Side-chain changes in a nanobody directed at HypA

An exposed patch of aromatic and aliphatic side chains poses a problem of fit: a binder must cover it closely enough to exclude water without stranding polar groups. The site studied here, on the hydrogenase maturation factor HypA from an Altiarchaeales archaeon, mixed such side chains with polar ones across helices, strands and loops. Every structure and outcome was computed, with designs judged by an interface score from structure prediction and never by experiment.

Target sequence: MQMHEFSIAADIVDSAIKEAEDHKAKKIKEILLEIGQLTLINPEQLEFAIQSTASDTIADGLKIRIEILPVEIECEEKHRNKVEYRGKDYFLFLSELKCPECGKPVRIISGKECILKRIVAE

Starting nanobody sequence: QVQLVQSGGGLVQAGGSLRLSCAASVRLSDLIVIGWYRQAPGKQRELVADITSFGITFYADSGKGRFTISRDNAKNTVYLQMNRLKPEDTAVYYCHAIDYDSPGESAWGQGTQVTVSS

Backbone model:
Amino acid sequence: MQMHEFSIAADIVDSAIKEAEDHKAKKIKEILLEIGQLTLINPEQLEFAIQSTASDTIADGLKIRIEILPVEIECEEKHRNKVEYRGKDYFLFLSELKCPECGKPVRIISGKECILKRIVAE
Amino acid sequence: QVQLVQSGGGLVQAGGSLRLSCAASVRLSDLIVIGWYRQAPGKQRELVADITSFGITFYADSGKGRFTISRDNAKNTVYLQMNRLKPEDTAVYYCHAIDYDSPGESAWGQGTQVTVSS
């Protein structure tokens, strides 16, 4: 079990509870997370850590939805492309990134997200 | 341009410990990955350990269980704690990072000699 998912989970639960309390909610029923592929966060381990961290809080028993976002790149010619990273050959993947339209170097504009996108509360 | 400034290293007897440090010129959250490679005389540079901006770690088998990578986001610094050092760990250790704006281009530190005597 990786300790990193528990630290991330604590931040997510704290944020969800603060947001819910700001809106006078008594119970958090569901959250939606957007997780970029380049975060290398294990979604199953994160979900487990969130459920554990939420226990005995207003988020106890919440439903967790996780959307995995692909890597999005942009070159100097403003070509934007999505590329899939499946968790193998991390260094090789990064070293071979180039614009599929023109072959020029790229920057990463999406894929590093760990975002609490939505909270459903009552 | 990411700049990496290394410190630590030196001479230690087998079984001893050393801690390497690497300070980045940018926030660690701007880096996809940062960590260490090493190169012994006559050998190719090899990965030792990497850590992502979310704290996910990767360790090469040669140091697994003995080496620990960690970070201090407030100081933009990563650390490699090396325990139970062996003569085989003798090498120049290089800090390495890849940022989101230029993922095809690695940044390298200046190198730190680690020498483990028997």

Residues are numbered sequentially along each chain, without an antibody numbering scheme. In the starting model, CDR1 residues I32 and V33 rested against target L94 and Y90, respectively. CDR2 covered target H4, I8, T39, L40, I41 and C114, while CDR3 reached target F91, L94, L97, I108 and K112. Each trial altered the running best, initially this starting design.

1. F54Y and I56A, both in CDR2, strengthened the modelled interaction and were carried forward. The tyrosine kept the phenylalanine's contacts with target I8, T39, I41 and C114 and added hydrogen bonds to the backbone of K112 and C114. The alanine still met target H4 but no longer reached L40. The new hydroxyl offered a plausible explanation, although neither change was tested alone.

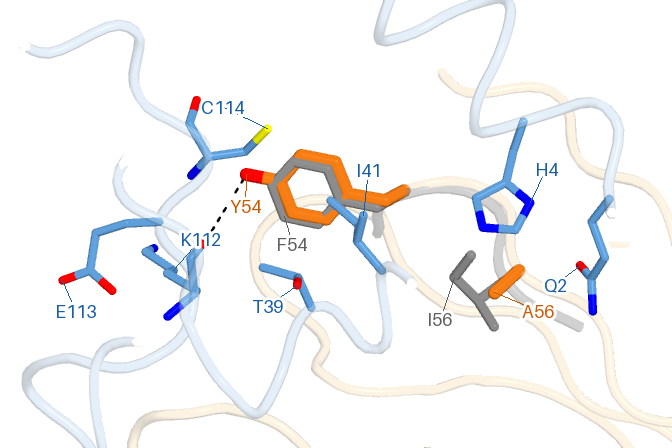
F54Y and I56A near target H4, T39, I41, K112 and C114, with old side chains in gray, new ones in orange and target residues in blue. Dashes in these pictures mark polar contacts in a single prediction; only those that persist from model to model count as bonds in the text.

2. G55L in CDR2 and S102Y in CDR3 together scored below the running best. Despite their added bulk, the new residues only grazed target H4 and V106, respectively, as the old ones had. Elsewhere, binder D50 lost a hydrogen bond to target Y90, and binder H96 lost contact with target F91. The larger side chains may have disturbed the loops without burying useful surface.

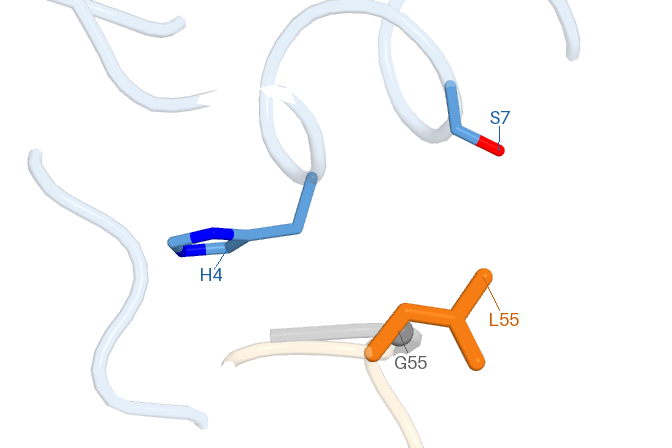
G55L beside target H4 and S7.

3. With A56H in CDR2, predicted binding was stronger, and the variant became the running best. The alanine had touched target H4, whereas the histidine lay against L40, suggesting that a longer side chain usefully covered this loop leucine. Binder I32 gained contact with target Y90, and binder V33 and D50 with F91. The improvement came despite the loss of hydrogen bonds from binder D50 to Y90 and binder Y54 to C114.

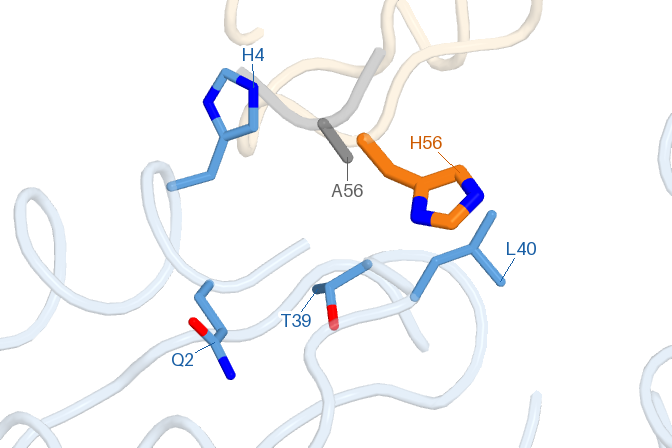
A56H among target Q2, H4, T39 and L40.

4. Y54I in CDR2 gave a far poorer predicted binder. The isoleucine retained target T39 and I41 but lost I8, C114 and the hydrogen bond to the K112 backbone. A short, branched side chain apparently could not span a pocket that both phenylalanine and tyrosine had bridged.

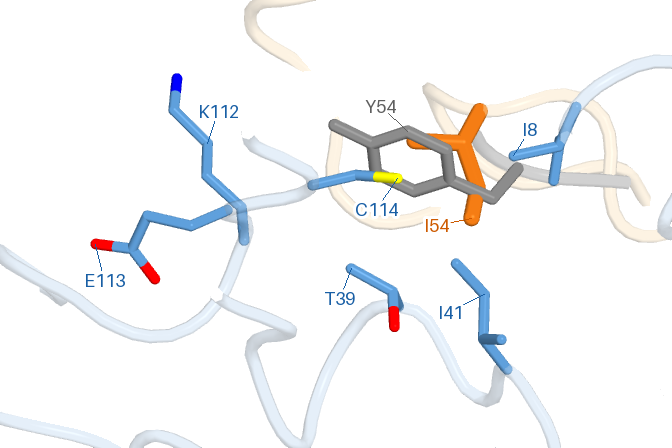
Y54I with target I8, T39, I41, K112 and C114.

5. I98F in CDR3 left the score essentially unchanged and was not retained. Where the isoleucine had only brushed target F91 and L94, the phenylalanine packed against both and against Y90. Binder Y37 gained contact with F91, but binder V33 and D50 lost theirs. The ring seemed to redistribute packing around this helix without improving it overall.

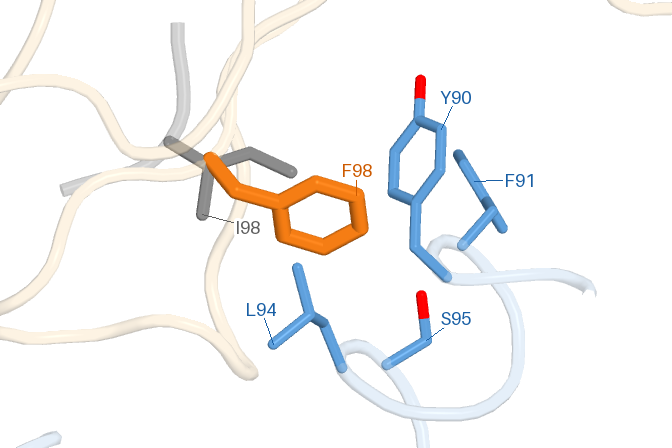
I98F beside target Y90, F91, L94 and S95.

6. After F58Y in CDR2, the modelled interaction was much weaker. The phenylalanine had lain against target L40, Y90 and F91, but the tyrosine made no persistent contact. Since the two differ only by a hydroxyl, this nonpolar cluster probably offered too little room, or no suitable partner, for that group.

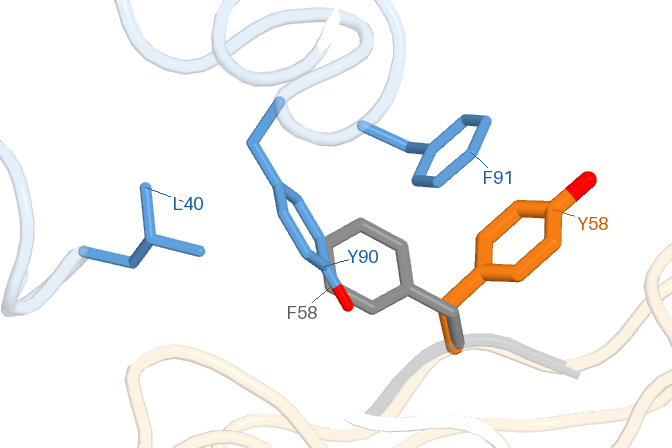
F58Y with target L40, Y90 and F91.

7. The CDR3 pair Y100N and G104D was greatly inferior by the score. Binder Y100 had formed a backbone-to-backbone hydrogen bond with target I108 and packed against I108 and K112, while binder G104 had skimmed target L94 and S95. Neither replacement kept a stable contact, and the nanobody shifted on the target. Losing the ring may have released the loop, though the added charge or lost glycine flexibility could also have contributed.

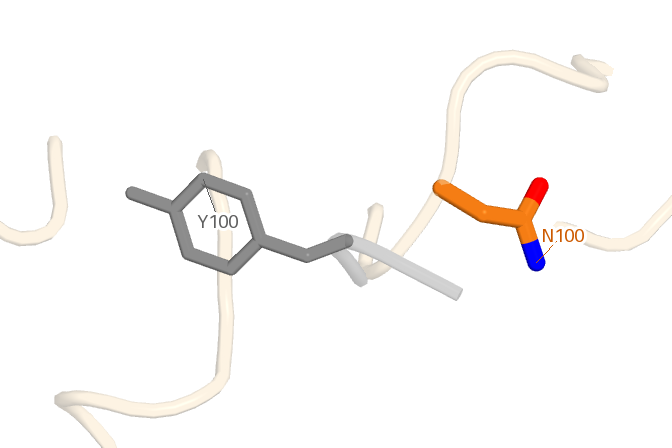
Y100N with the two binders superimposed and no target residues drawn.

8. F58P in CDR2, combined with D101S in CDR3, scored far below the running best. The proline lost the phenylalanine's hold on target L40, Y90 and F91, whereas the serine stayed as marginal to target V106 and R107 as the aspartate had been. Position 58 was therefore the likelier cause, since proline both removes the aromatic ring and constrains the backbone.

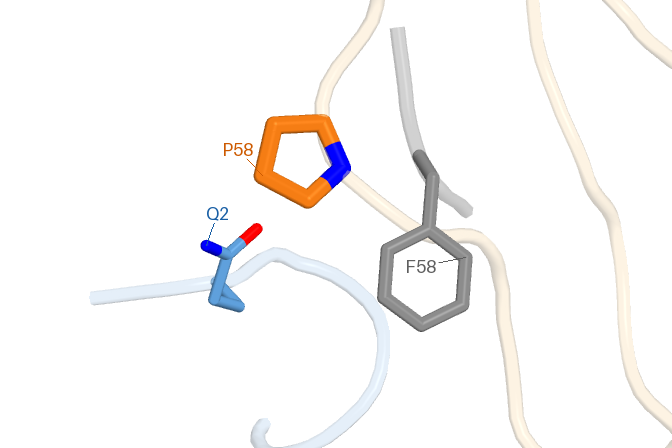
F58P near target Q2, with the two binders superimposed.

9. Y100L in CDR3 made predicted binding much weaker. The complex could no longer be modelled with confidence, so no new contacts could be assigned. Leucine is hydrophobic and has the same backbone groups as tyrosine, which suggested that the flat ring itself, lying against target I108 and K112, helped hold the backbone hydrogen bond to I108 in place.

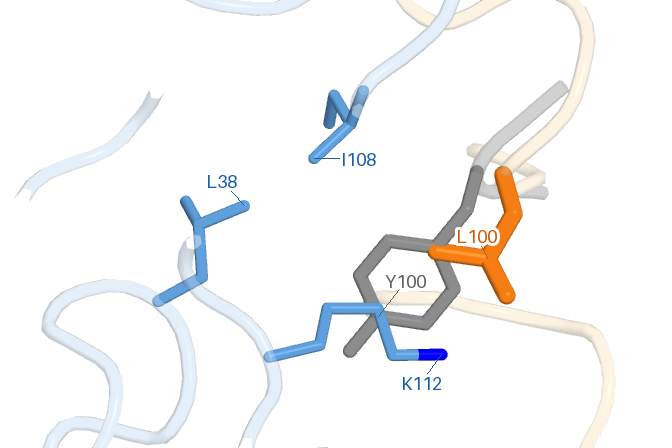
Y100L with target L38, I108 and K112.

10. P103S in CDR3 also produced a much poorer predicted binder. The proline had nestled against target L97 and I108; the serine found no lasting contact, and the nanobody docked differently. Proline probably supplied both a compact nonpolar surface and a restraint on the loop's shape, neither of which serine could replace.

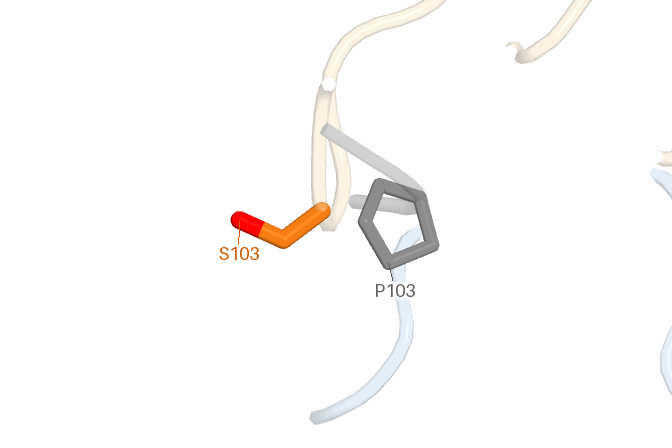
P103S with the two binders superimposed and no target residues drawn.

11. I98W in CDR3 was inferior by the score. The tryptophan engaged target Y90, F91, L94 and S95, far more surface than the isoleucine's light touch on F91 and L94. Neighbouring contacts rearranged just as they had with phenylalanine, so the contacts did not explain the decline. The larger indole may have crowded the helix.

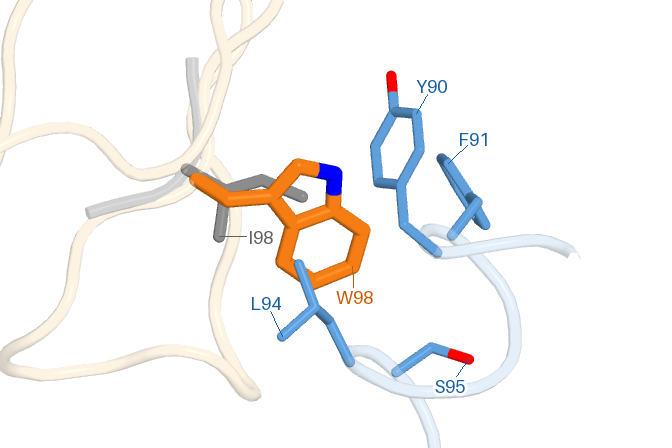
I98W beside target Y90, F91, L94 and S95.

12. H56Y in CDR2, together with Y100D, D101V and P103L in CDR3, greatly weakened the modelled interaction. No reliable arrangement of the complex emerged. The changes replaced the histidine against target L40, the peripheral aspartate near V106 and R107, and both residues that gripped I108. Earlier trials made positions 100 and 103 the main suspects, but the individual effects could not be separated.

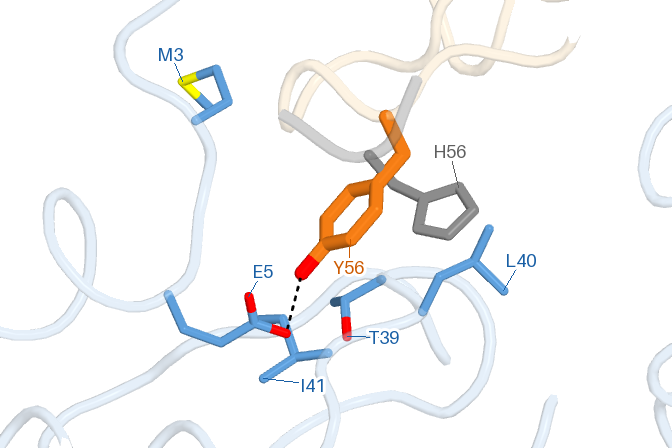
H56Y among target M3, E5, T39, L40 and I41.

13. Y54K in CDR2 scored far below the running best. The prediction gave no dependable placement for the nanobody. Lysine has length, but it is flexible and charged, and was presumably a poor substitute for a rigid ring among target I8, T39, I41 and C114.

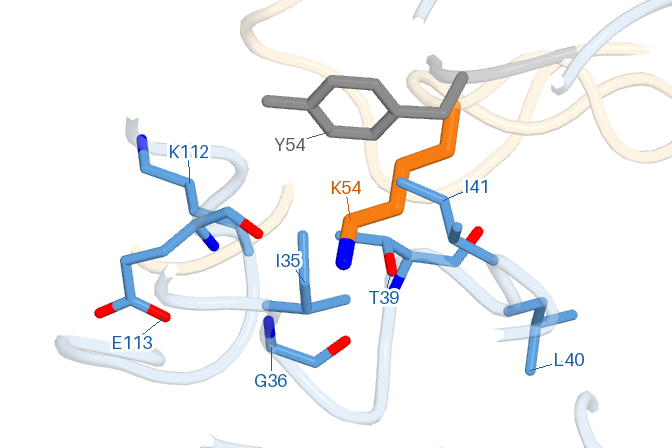
Y54K superimposed on the earlier complex, near target T39, L40, I41 and K112.

14. V33I in CDR1, T52F in CDR2, and I98F and Y100F in CDR3 were jointly superior by the score, and all were carried forward. Binder residue 33 moved from target F91 to Y90 and L94. Binder F52 packed against target L40 and Y90, which the threonine had scarcely reached, and F98 pressed more closely on target F91 and L94. Binder F100 preserved the tyrosine's packing and backbone hydrogen bond, so these did not require the hydroxyl. Binder D50 regained its hydrogen bond to Y90, while binder Y54 lost its bond to K112. Fuller nonpolar coverage probably helped, but no single change could be credited, and I98F alone had been neutral.

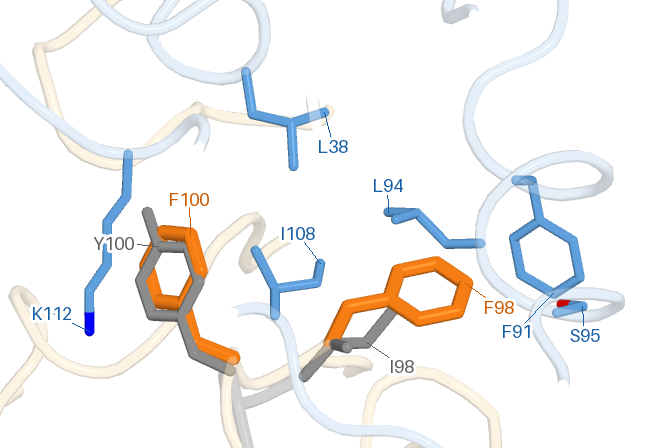
Y100F and I98F with target L38, F91, L94, S95, I108 and K112.

15. With H96I in CDR3, predicted binding was weaker. The isoleucine touched target F91, as the histidine had, and binder F98 gained contact with target S95. However, binder I33 parted from target Y90 and L94, and the hydrogen bond between binder D50 and Y90 disappeared. The flat imidazole may have supported this neighbouring arrangement better than a branched side chain could.

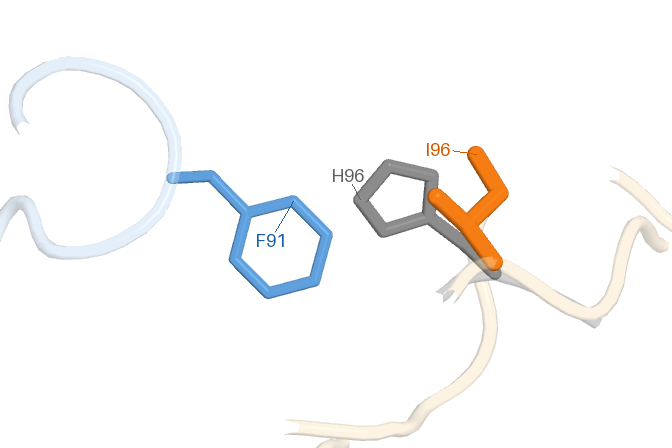
H96I beside target F91.

16. The combination of I33F in CDR1, Y54L and G55P in CDR2, and S102G in CDR3 was far inferior by the score. The complex was too uncertain for contacts to be read. Binder I33 had covered target Y90 and L94, while G55 and S102 had sat at the rim. Removing the ring at position 54 matched the earlier losses there, although any of the other changes could have contributed.

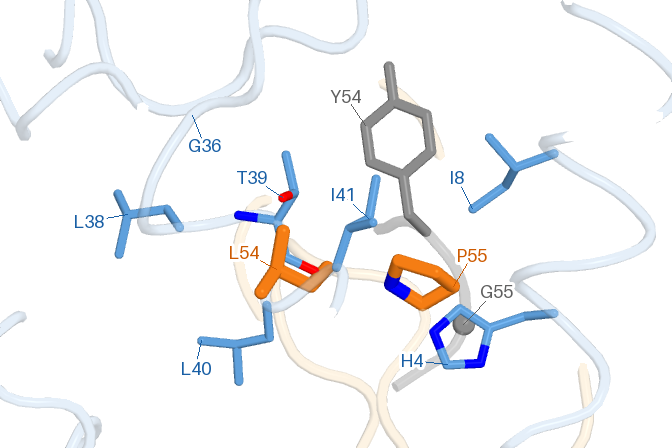
Y54L and G55P superimposed on the earlier complex, near target H4, I8, T39, L40 and I41.

17. P103G in CDR3 yielded a far poorer predicted binder. No convincing docked structure was obtained. Glycine removed the ring that had touched target L97 and I108 and freed the backbone, consistent with the packing and stiffening roles inferred from the serine variant.

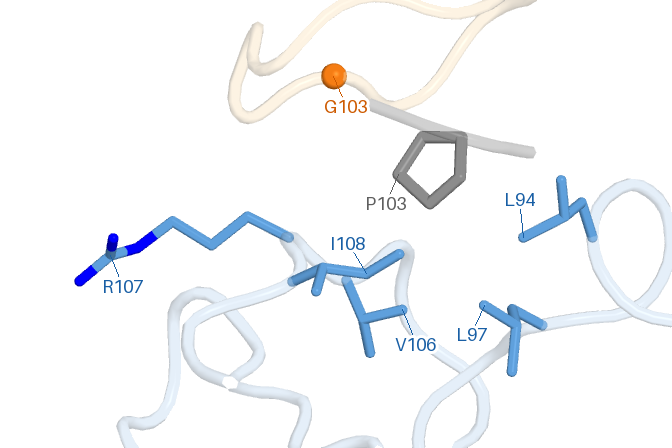
P103G superimposed on the earlier complex, near target L94, L97, V106, R107 and I108.

The best design overall came from trial 14 and differed from the start by V33I, T52F, F54Y, I56H, I98F and Y100F. It scored far above the starting nanobody, although its interface was predicted with only moderate confidence.

Final nanobody sequence: QVQLVQSGGGLVQAGGSLRLSCAASVRLSDLIIIGWYRQAPGKQRELVADIFSYGHTFYADSGKGRFTISRDNAKNTVYLQMNRLKPEDTAVYYCHAFDFDSPGESAWGQGTQVTVSS

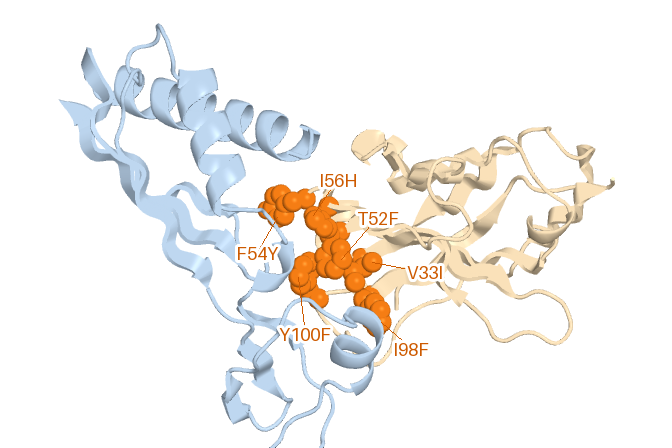
The final complex, with the target in pale blue, the binder in pale orange and side chains that differ from the start as orange spheres.

For this target, the predictions favored well-fitted rings at a few binder positions. Position 54 called for an aromatic side chain spanning target I8, T39, I41 and C114; tyrosine served, although its hydrogen bonds did not persist. Position 58 favored phenylalanine against target L40 and Y90, with histidine at 56 also covering L40. In CDR3, phenylalanine or tyrosine at 100 and proline at 103 held target I108 and its neighbours, alongside a backbone hydrogen bond.

Around target Y90, F91 and L94, the predictions favored histidine at binder position 96 and, as a set, I33, F52 and F98, supported by binder I32, D50 and the framework residues Y37 and W108. They disfavored non-aromatic residues at 54 or 100, an added hydroxyl at 58, loss of the proline at 103, isoleucine at 96 and tryptophan at 98. Enlarging the rim positions 55 and 102 together also scored lower, so added bulk appeared useful only where the target had surface to receive it.